The target was a DUF4826 domain-containing protein from Sphingomonadaceae.

Target sequence: MACFYSAPLAWNPTGVDTDRRWCAKQREQVIAYLSEEGFRAPAVGDWPAWHVTPVVSVWAVESIEHPGAVGWWAVSGDFPTDYIICSGDRNPRQALRDIGDRWGQAAARWLDEKPAEGFQLRNAAHEHELAPLLATRAQLFLDFAADDRNWEQ

Starting minibinder: KQTKQQAIIILKYLKANKKLVKQGDEIYLNKEVLLEAIEFVESVIDEIVGDEVPEEDAEEIYDLIVEMKQ

Co-folded model of the target and the binder:
Amino acid sequence: MACFYSAPLAWNPTGVDTDRRWCAKQREQVIAYLSEEGFRAPAVGDWPAWHVTPVVSVWAVESIEHPGAVGWWAVSGDFPTDYIICSGDRNPRQALRDIGDRWGQAAARWLDEKPAEGFQLRNAAHEHELAPLLATRAQLFLDFAADDRNWEQ
Amino acid sequence: KQTKQQAIIILKYLKANKKLVKQGDEIYLNKEVLLEAIEFVESVIDEIVGDEVPEEDAEEIYDLIVEMKQ
């Protein structure tokens, strides 16, 4: 039985070509997102600083004021695309944790808000529907960041 | 190794999505990504059961694979 299943790499959907294609797609999504957020020609790294195809990736975005330095960390995958400033020595692990905290707080607010009729109902309907998904995604980021094995050599 | 750790991350992602399905909150799940993640785990599950994944979790993952491929 073990010998029958001992060669799974030949059937691995995240092989080198699949991995490269998925990462290229994520990079394009990060660039598009940052442009919509107001970045002019965002300089996103050629390869993720950390990733697990096809789920999650973390990208360095070059500082505008200090070329060659990381100015922001961006995330992309089957998660909301988001970014956070690289302050001090924030690394990809800390970026996941801090973005996860941000999403968790947002999800909690989305669940607790009682919007006024009309305007808030439209916002509340969208945010309320997305709150369980966002909360789950937030917890995943926290769990990924908390596990030393994900960040060791 | 790294393949095993990637599988653990993907398993956590799949279990979280199954929880959303059980809660009736699956409307925004990405079926394409789910299928790709399932196929990856399916291809390596025998290498990780016992060391990284308890046998009871393996049975749950097998059931998840069958359920989500429908």

All structures here were computed, and every gain, loss or lack of change in binding was a prediction, not a measurement.

Val33Arg replaced a valine in the binder's second helix that lay against the target's Pro54 and Asp78. The variant was far less likely to bind, by the model, than the starting design, which served as the baseline. It could not be placed reliably on the target. Arginine might have paired with Asp78, but its long side chain probably did not fit where the compact valine had sat.

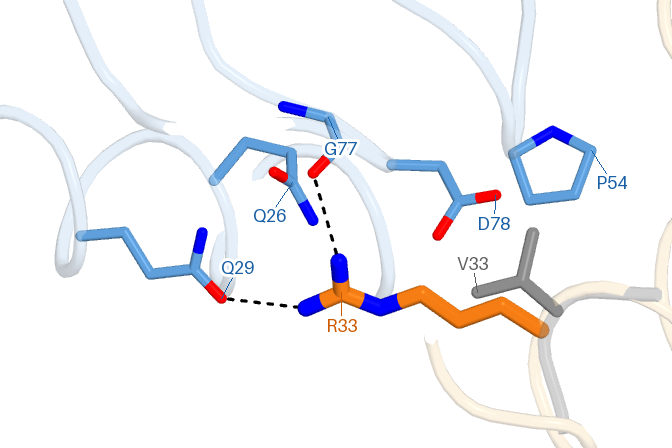
Val33Arg near the target's Pro54, Gly77 and Asp78, with the old side chain in gray, the new one in orange and target residues in blue. The close-ups each come from a single predicted structure, whose polar contacts are dashed; the discussion ignores those that don't recur across predictions.

Val33Lys put a slimmer positive side chain in place of the same valine, beside the target's Pro54 and Asp78. Predicted affinity fell sharply, and the binding mode was again uncertain. Together, these variants suggested that a small nonpolar group suited the spot better than a long, charged one.

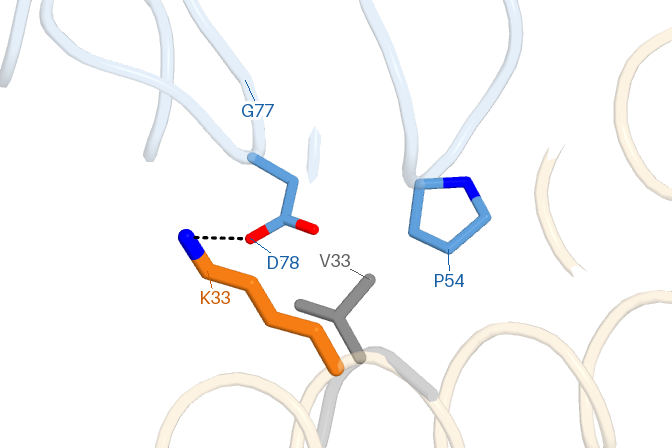
Val33Lys with the target's Pro54, Gly77 and Asp78.

Asp46Glu lengthened an acidic residue in the second helix that had no consistent contact with the target. The modelled interaction got weaker. Glutamate made no lasting contact either, and although the binder shifted on the target, the contacts did not explain the loss.

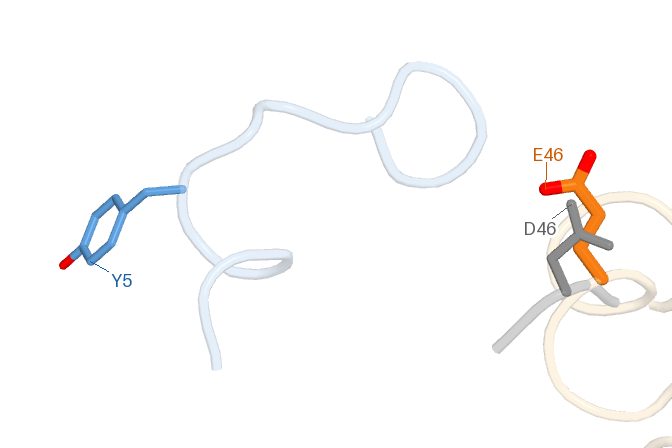
Asp46Glu with the target's Tyr5.

Ile8Arg changed a first-helix residue that had not engaged the target in any sustained way. Predicted affinity rose, and this variant became the baseline. The arginine lay along the target's Arg149 and hydrogen-bonded to that residue's backbone and to Asn150. The binder also shifted: its Gln6 gained a hydrogen bond to the backbone of target Thr53 and its Lys12 met target Phe144, while its Gln5 lost contact with Arg149 and a hydrogen bond to Asn150. Arginine's flat guanidinium group can donate several hydrogen bonds and rest against another arginine, which probably outweighed the repulsion between like charges.

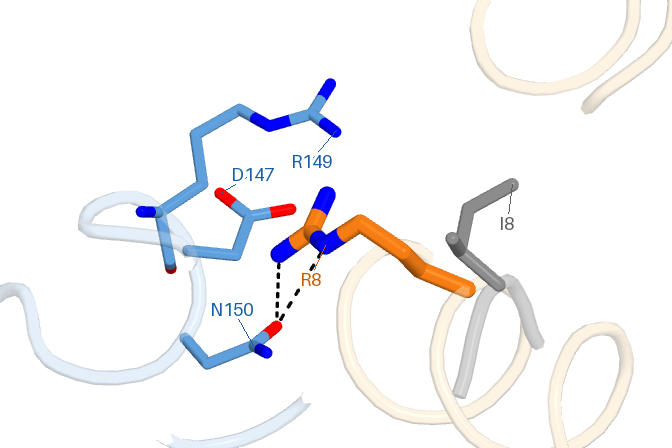
Ile8Arg with the target's Asp147, Arg149 and Asn150.

Leu20Asn altered a first-helix leucine that rested on the target's Pro132, Leu133 and Thr136. This variant was predicted to bind much more weakly. Asparagine only grazed Leu133, so the likely cost was the loss of nonpolar cover over this part of the target's helix.

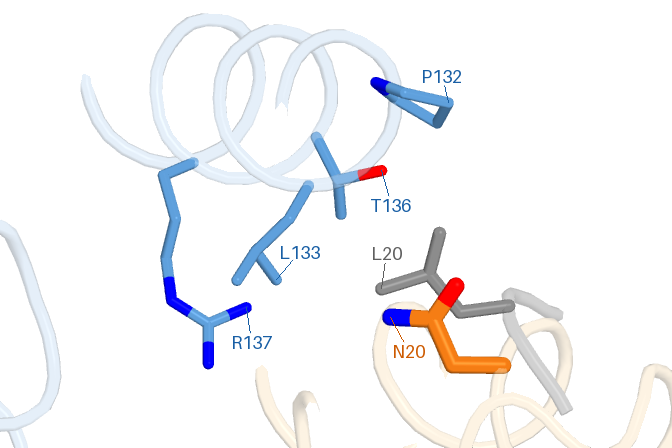
Leu20Asn with the target's Pro132, Leu133, Thr136 and Arg137.

Tyr13Ile removed a first-helix tyrosine that touched the target's Val55 and Asp78 and hydrogen-bonded to the latter. The modelled interaction became much weaker. Isoleucine contacted the target's Val55, Phe79, Leu140 and Phe144, but not Asp78. The binder's Ile10 and Val33 also came away from target Val52 and Pro54, respectively, though its Gln5 gained a hydrogen bond to the backbone of target Asn150. The new hydrophobic contacts apparently could not replace the ring and its polar anchor.

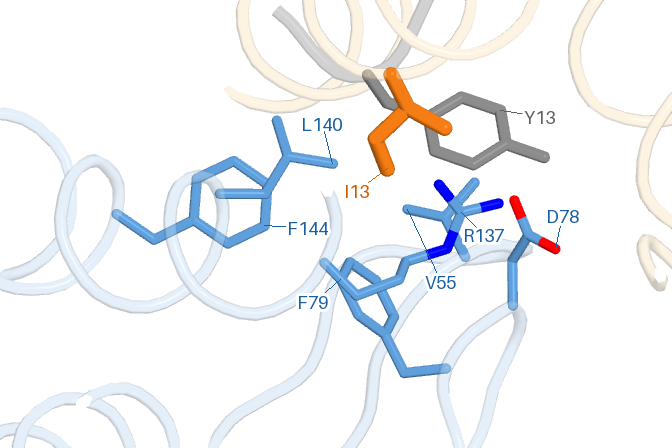
Tyr13Ile with the target's Val55, Asp78, Phe79, Leu140 and Phe144.

Lys12Arg exchanged a first-helix lysine that leaned on the target's Phe144. Predicted affinity was essentially unchanged, so the lysine stayed. Arginine kept that contact and added a salt bridge to target Asp143. Ion pairs exposed to water often contribute little, which may have been the case here.

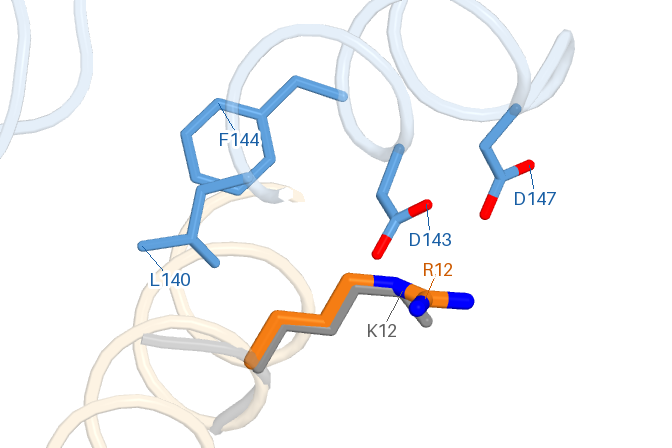
Lys12Arg with the target's Leu140, Asp143, Phe144 and Asp147.

Ala37Asp replaced a second-helix alanine that just brushed the target's Pro54. By the model, binding became far less likely. No dependable arrangement of the complex emerged. A larger, charged group probably fitted poorly so close to the proline, where it would have had to shed water.

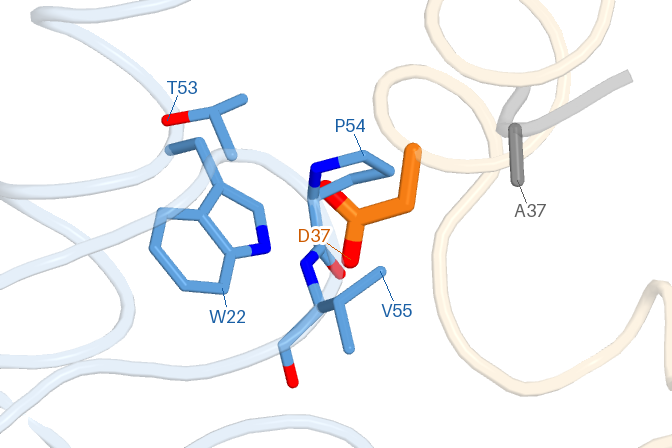
Ala37Asp laid onto the baseline's pose, with the target's Trp22, Thr53, Pro54 and Val55.

Glu36Tyr changed another second-helix residue in contact with the target's Pro54. The modelled interaction was about as strong as the baseline's, and the glutamate was retained. Tyrosine kept Pro54 and extended to the target's Trp11, Pro13, Thr18 and Thr53, while the binder's Ile10 lost target Val52. The wider footprint may have been too superficial to help, or was offset by that loss.

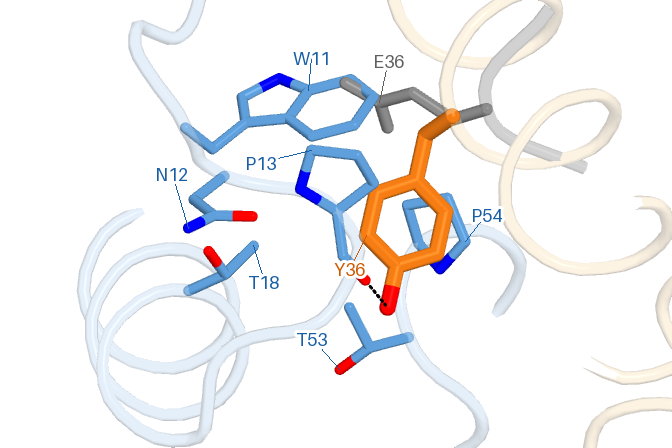
Glu36Tyr with the target's Trp11, Pro13, Thr18, Thr53 and Pro54.

Arg8Leu substituted the binder arginine that hydrogen-bonded to the target's Arg149 backbone and Asn150. Predicted affinity dropped steeply. Leucine only skimmed Arg149. The binder's Gln5 returned to that residue, and its Gln6 lost the bond to target Thr53. Like the original isoleucine, leucine had no side-chain hydrogen-bond donors, which likely left it ill suited to this polar site.

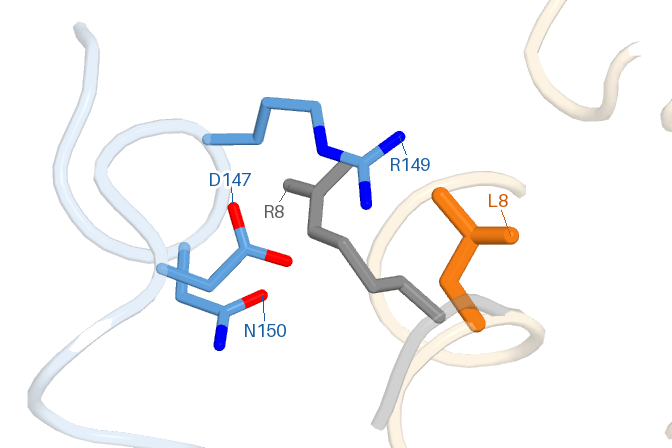
Arg8Leu with the target's Asp147, Arg149 and Asn150.

Gln6His replaced a first-helix glutamine that touched the target's Val52 and hydrogen-bonded to the backbone of Thr53. The variant was predicted to bind about as tightly as the baseline and was not kept. Histidine stayed against Val52 and bonded to the backbone of target His51 instead. The binder's Gln5 gained a bond to the backbone of target Asn150, and its Tyr28 settled against target Glu129. One backbone partner seemed to serve as well as the other.

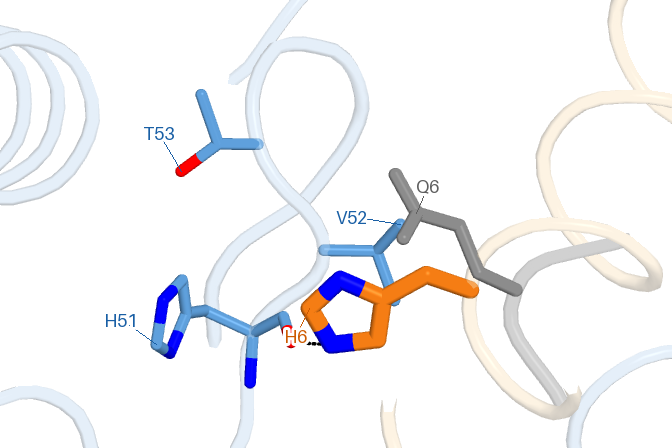
Gln6His with the target's His51, Val52 and Thr53.

Arg8Lys kept the positive charge of the binder residue that engaged the target's Arg149 and Asn150. The predicted binding was much weaker. Lysine sat near Arg149 without arginine's hydrogen bonds or close packing, and the binder's Gln5 and Gln6 changed contacts as they had with leucine. It probably suffered the repulsion with nothing to compensate.

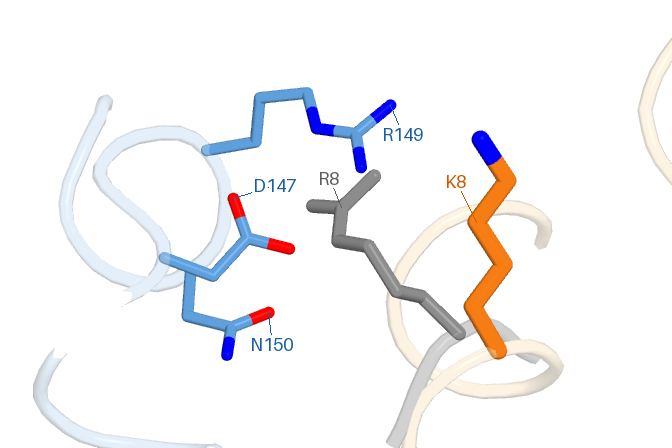
Arg8Lys with the target's Asp147, Arg149 and Asn150.

Arg8Asp reversed the charge at the same position, where arginine had bonded to the target's Arg149 backbone and Asn150. Predicted affinity fell, though less than with leucine or lysine. Aspartate formed a salt bridge with Arg149. The binder's Lys12 paired with target Asp147, its Gln5 bonded to the Arg149 backbone and its Tyr28 lay closer against target Glu129, but its Leu20 lost target Pro132. Complementary charge appeared to be worth less here than arginine's reach and hydrogen bonds.

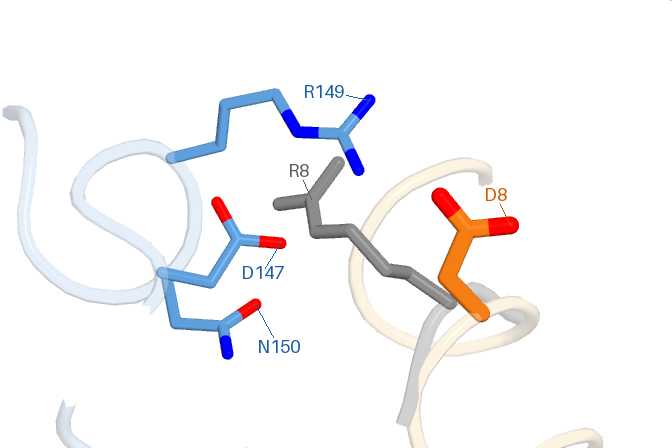
Arg8Asp with the target's Asp147, Arg149 and Asn150.

Tyr13Lys exchanged the binder tyrosine that lay on the target's Val55 and hydrogen-bonded to Asp78. The model made this variant much less likely to bind and gave it no trustworthy position on the target. Lysine could in principle have paired with Asp78, but a flexible, charged chain was probably a poor substitute for a ring in these largely hydrophobic surroundings.

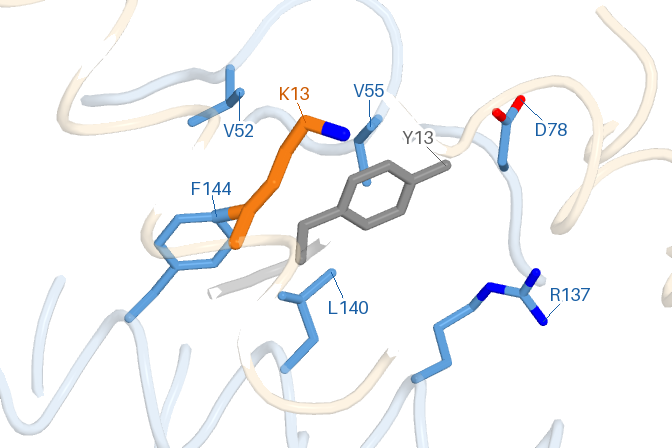
Tyr13Lys with the target's Val52, Val55, Asp78, Leu140 and Phe144.

Asp25Phe changed a residue in the binder's loop between the first and second helices, where it touched the target's Pro132. The variant was predicted to bind more tightly and became the baseline, carrying Arg8 with it. Phenylalanine also rested on Pro132, and the binder's Leu20 gave up its own contact with that proline. Aromatic rings pack well against proline, so the gain plausibly came from a better match to the same partner. Removing a negative charge near target Glu129 may also have helped.

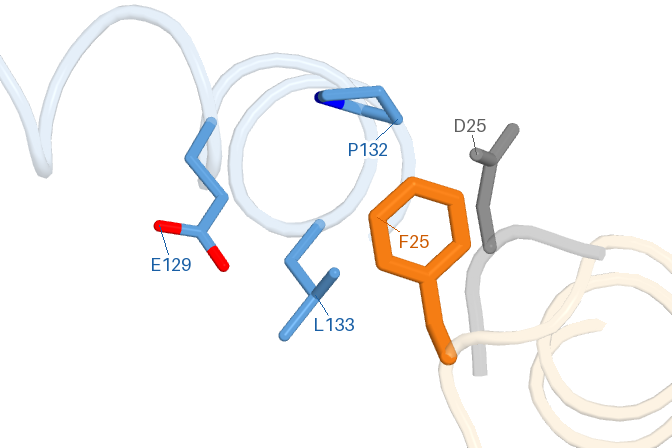
Asp25Phe with the target's Glu129, Pro132 and Leu133.

Tyr13Trp enlarged the binder ring that contacted the target's Val55 and hydrogen-bonded to Asp78. The modelled interaction weakened, although less than it had with isoleucine or lysine. Tryptophan kept those interactions and reached target Phe79. However, the binder's Asn17 lost its hydrogen bond to target Arg137, its Val33 left Asp78 and its Glu36 left Pro54, which its Ala37 now met. An aromatic hydrogen-bond donor seemed to suit the site, but the bulkier ring probably displaced its neighbors.

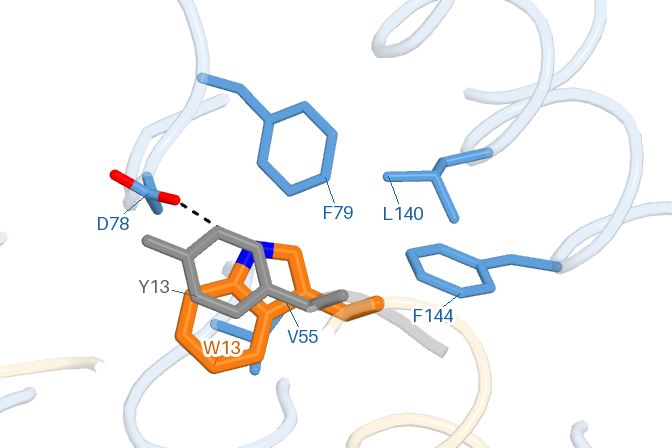
Tyr13Trp with the target's Val55, Asp78, Phe79, Leu140 and Phe144.

Lys1Met replaced the binder's N-terminal residue, which touched the target's Gln153 and hydrogen-bonded to its backbone. Predicted affinity held about level, and the baseline stood. Methionine made no persistent contact, suggesting that this link between two chain ends, both likely mobile, contributed little.

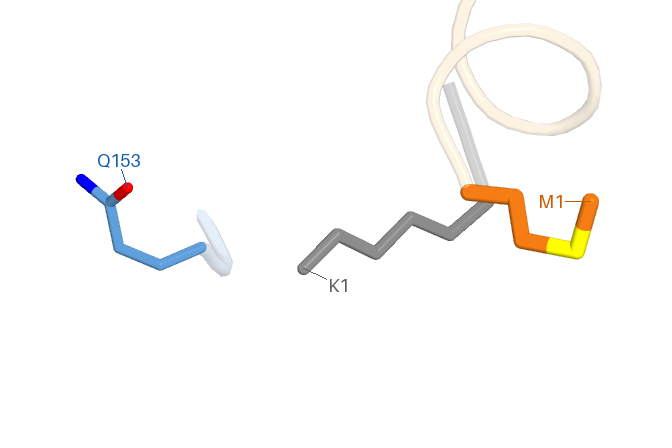
Lys1Met with the target's Gln153.

Glu36Arg reversed the charge of the second-helix glutamate lying against the target's Pro54. By the model, the variant was about as likely to bind as the baseline, so it was not carried forward. Arginine made the same contact. With glutamate, tyrosine and arginine all tolerated, the position seemed to need only a side chain that could lie along the proline.

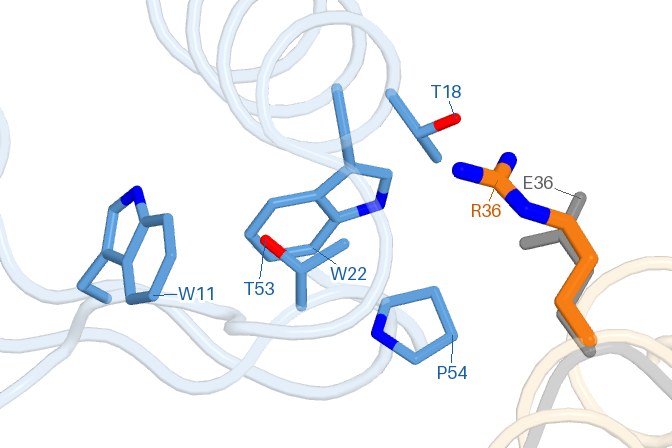
Glu36Arg with the target's Trp11, Thr18, Trp22, Thr53 and Pro54.

Ile9His changed a first-helix isoleucine nestled among the target's Trp50, Val52, Phe144 and Asn150. A large fall in predicted affinity followed. Histidine touched the same residues, while the binder's Gln6 lost Val52 and its Tyr13 gained target Leu140. The likely problem was chemical: a flat, polar ring now occupied a mostly hydrophobic pocket without a hydrogen bond to pay for its burial.

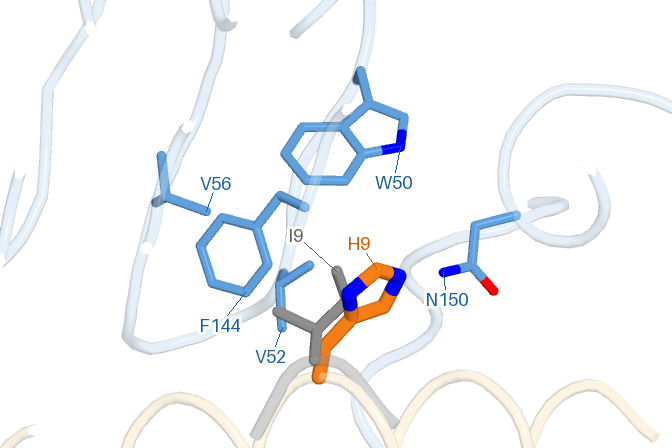
Ile9His with the target's Trp50, Val52, Val56, Phe144 and Asn150.

The best design overall was Ile8Arg+Asp25Phe. It was predicted to bind much more tightly than the starting design, and its interface was modelled with confidence.

Final sequence: KQTKQQARIILKYLKANKKLVKQGFEIYLNKEVLLEAIEFVESVIDEIVGDEVPEEDAEEIYDLIVEMKQ

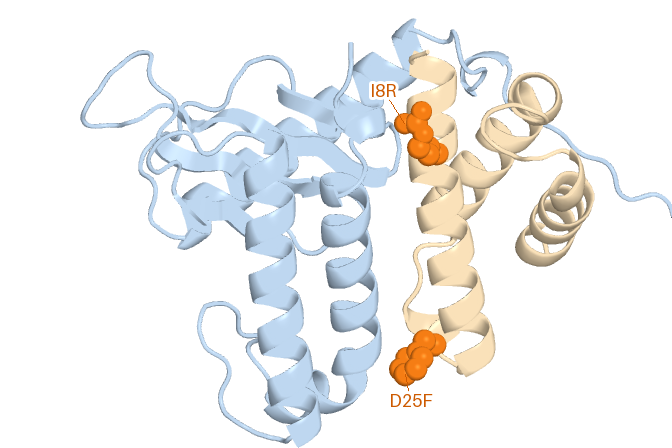
The final complex, with the target in pale blue, the binder in pale orange and the Ile8Arg+Asp25Phe side chains as orange spheres.

The predictions favored a binder whose first helix carried most of the interface. Position 9 called for a branched hydrophobic side chain in the pocket formed by the target's Trp50, Val52 and Phe144. Position 13 did best with tyrosine, which covered target Val55 and hydrogen-bonded to Asp78 without tryptophan's bulk. At position 8, arginine was preferred over every alternative tried, apparently for its hydrogen bonds to the target's Arg149 backbone and Asn150. Leucine at 20 and phenylalanine at 25 gave nonpolar cover to the target's Pro132, Leu133 and Thr136.

In the second helix, the model preferred small, uncharged residues at 33 and 37, beside target Pro54, and it preferred aspartate to glutamate at 46 for no evident reason. Binder positions 1, 6, 12 and 36 tolerated the substitutions tried, but extra contacts there brought no predicted gain. The changes to avoid were polar or charged side chains at 9 and 20, charged ones at 33 and 37, and giving up Arg8 or Tyr13, even for a similar residue or one whose charge complemented the target.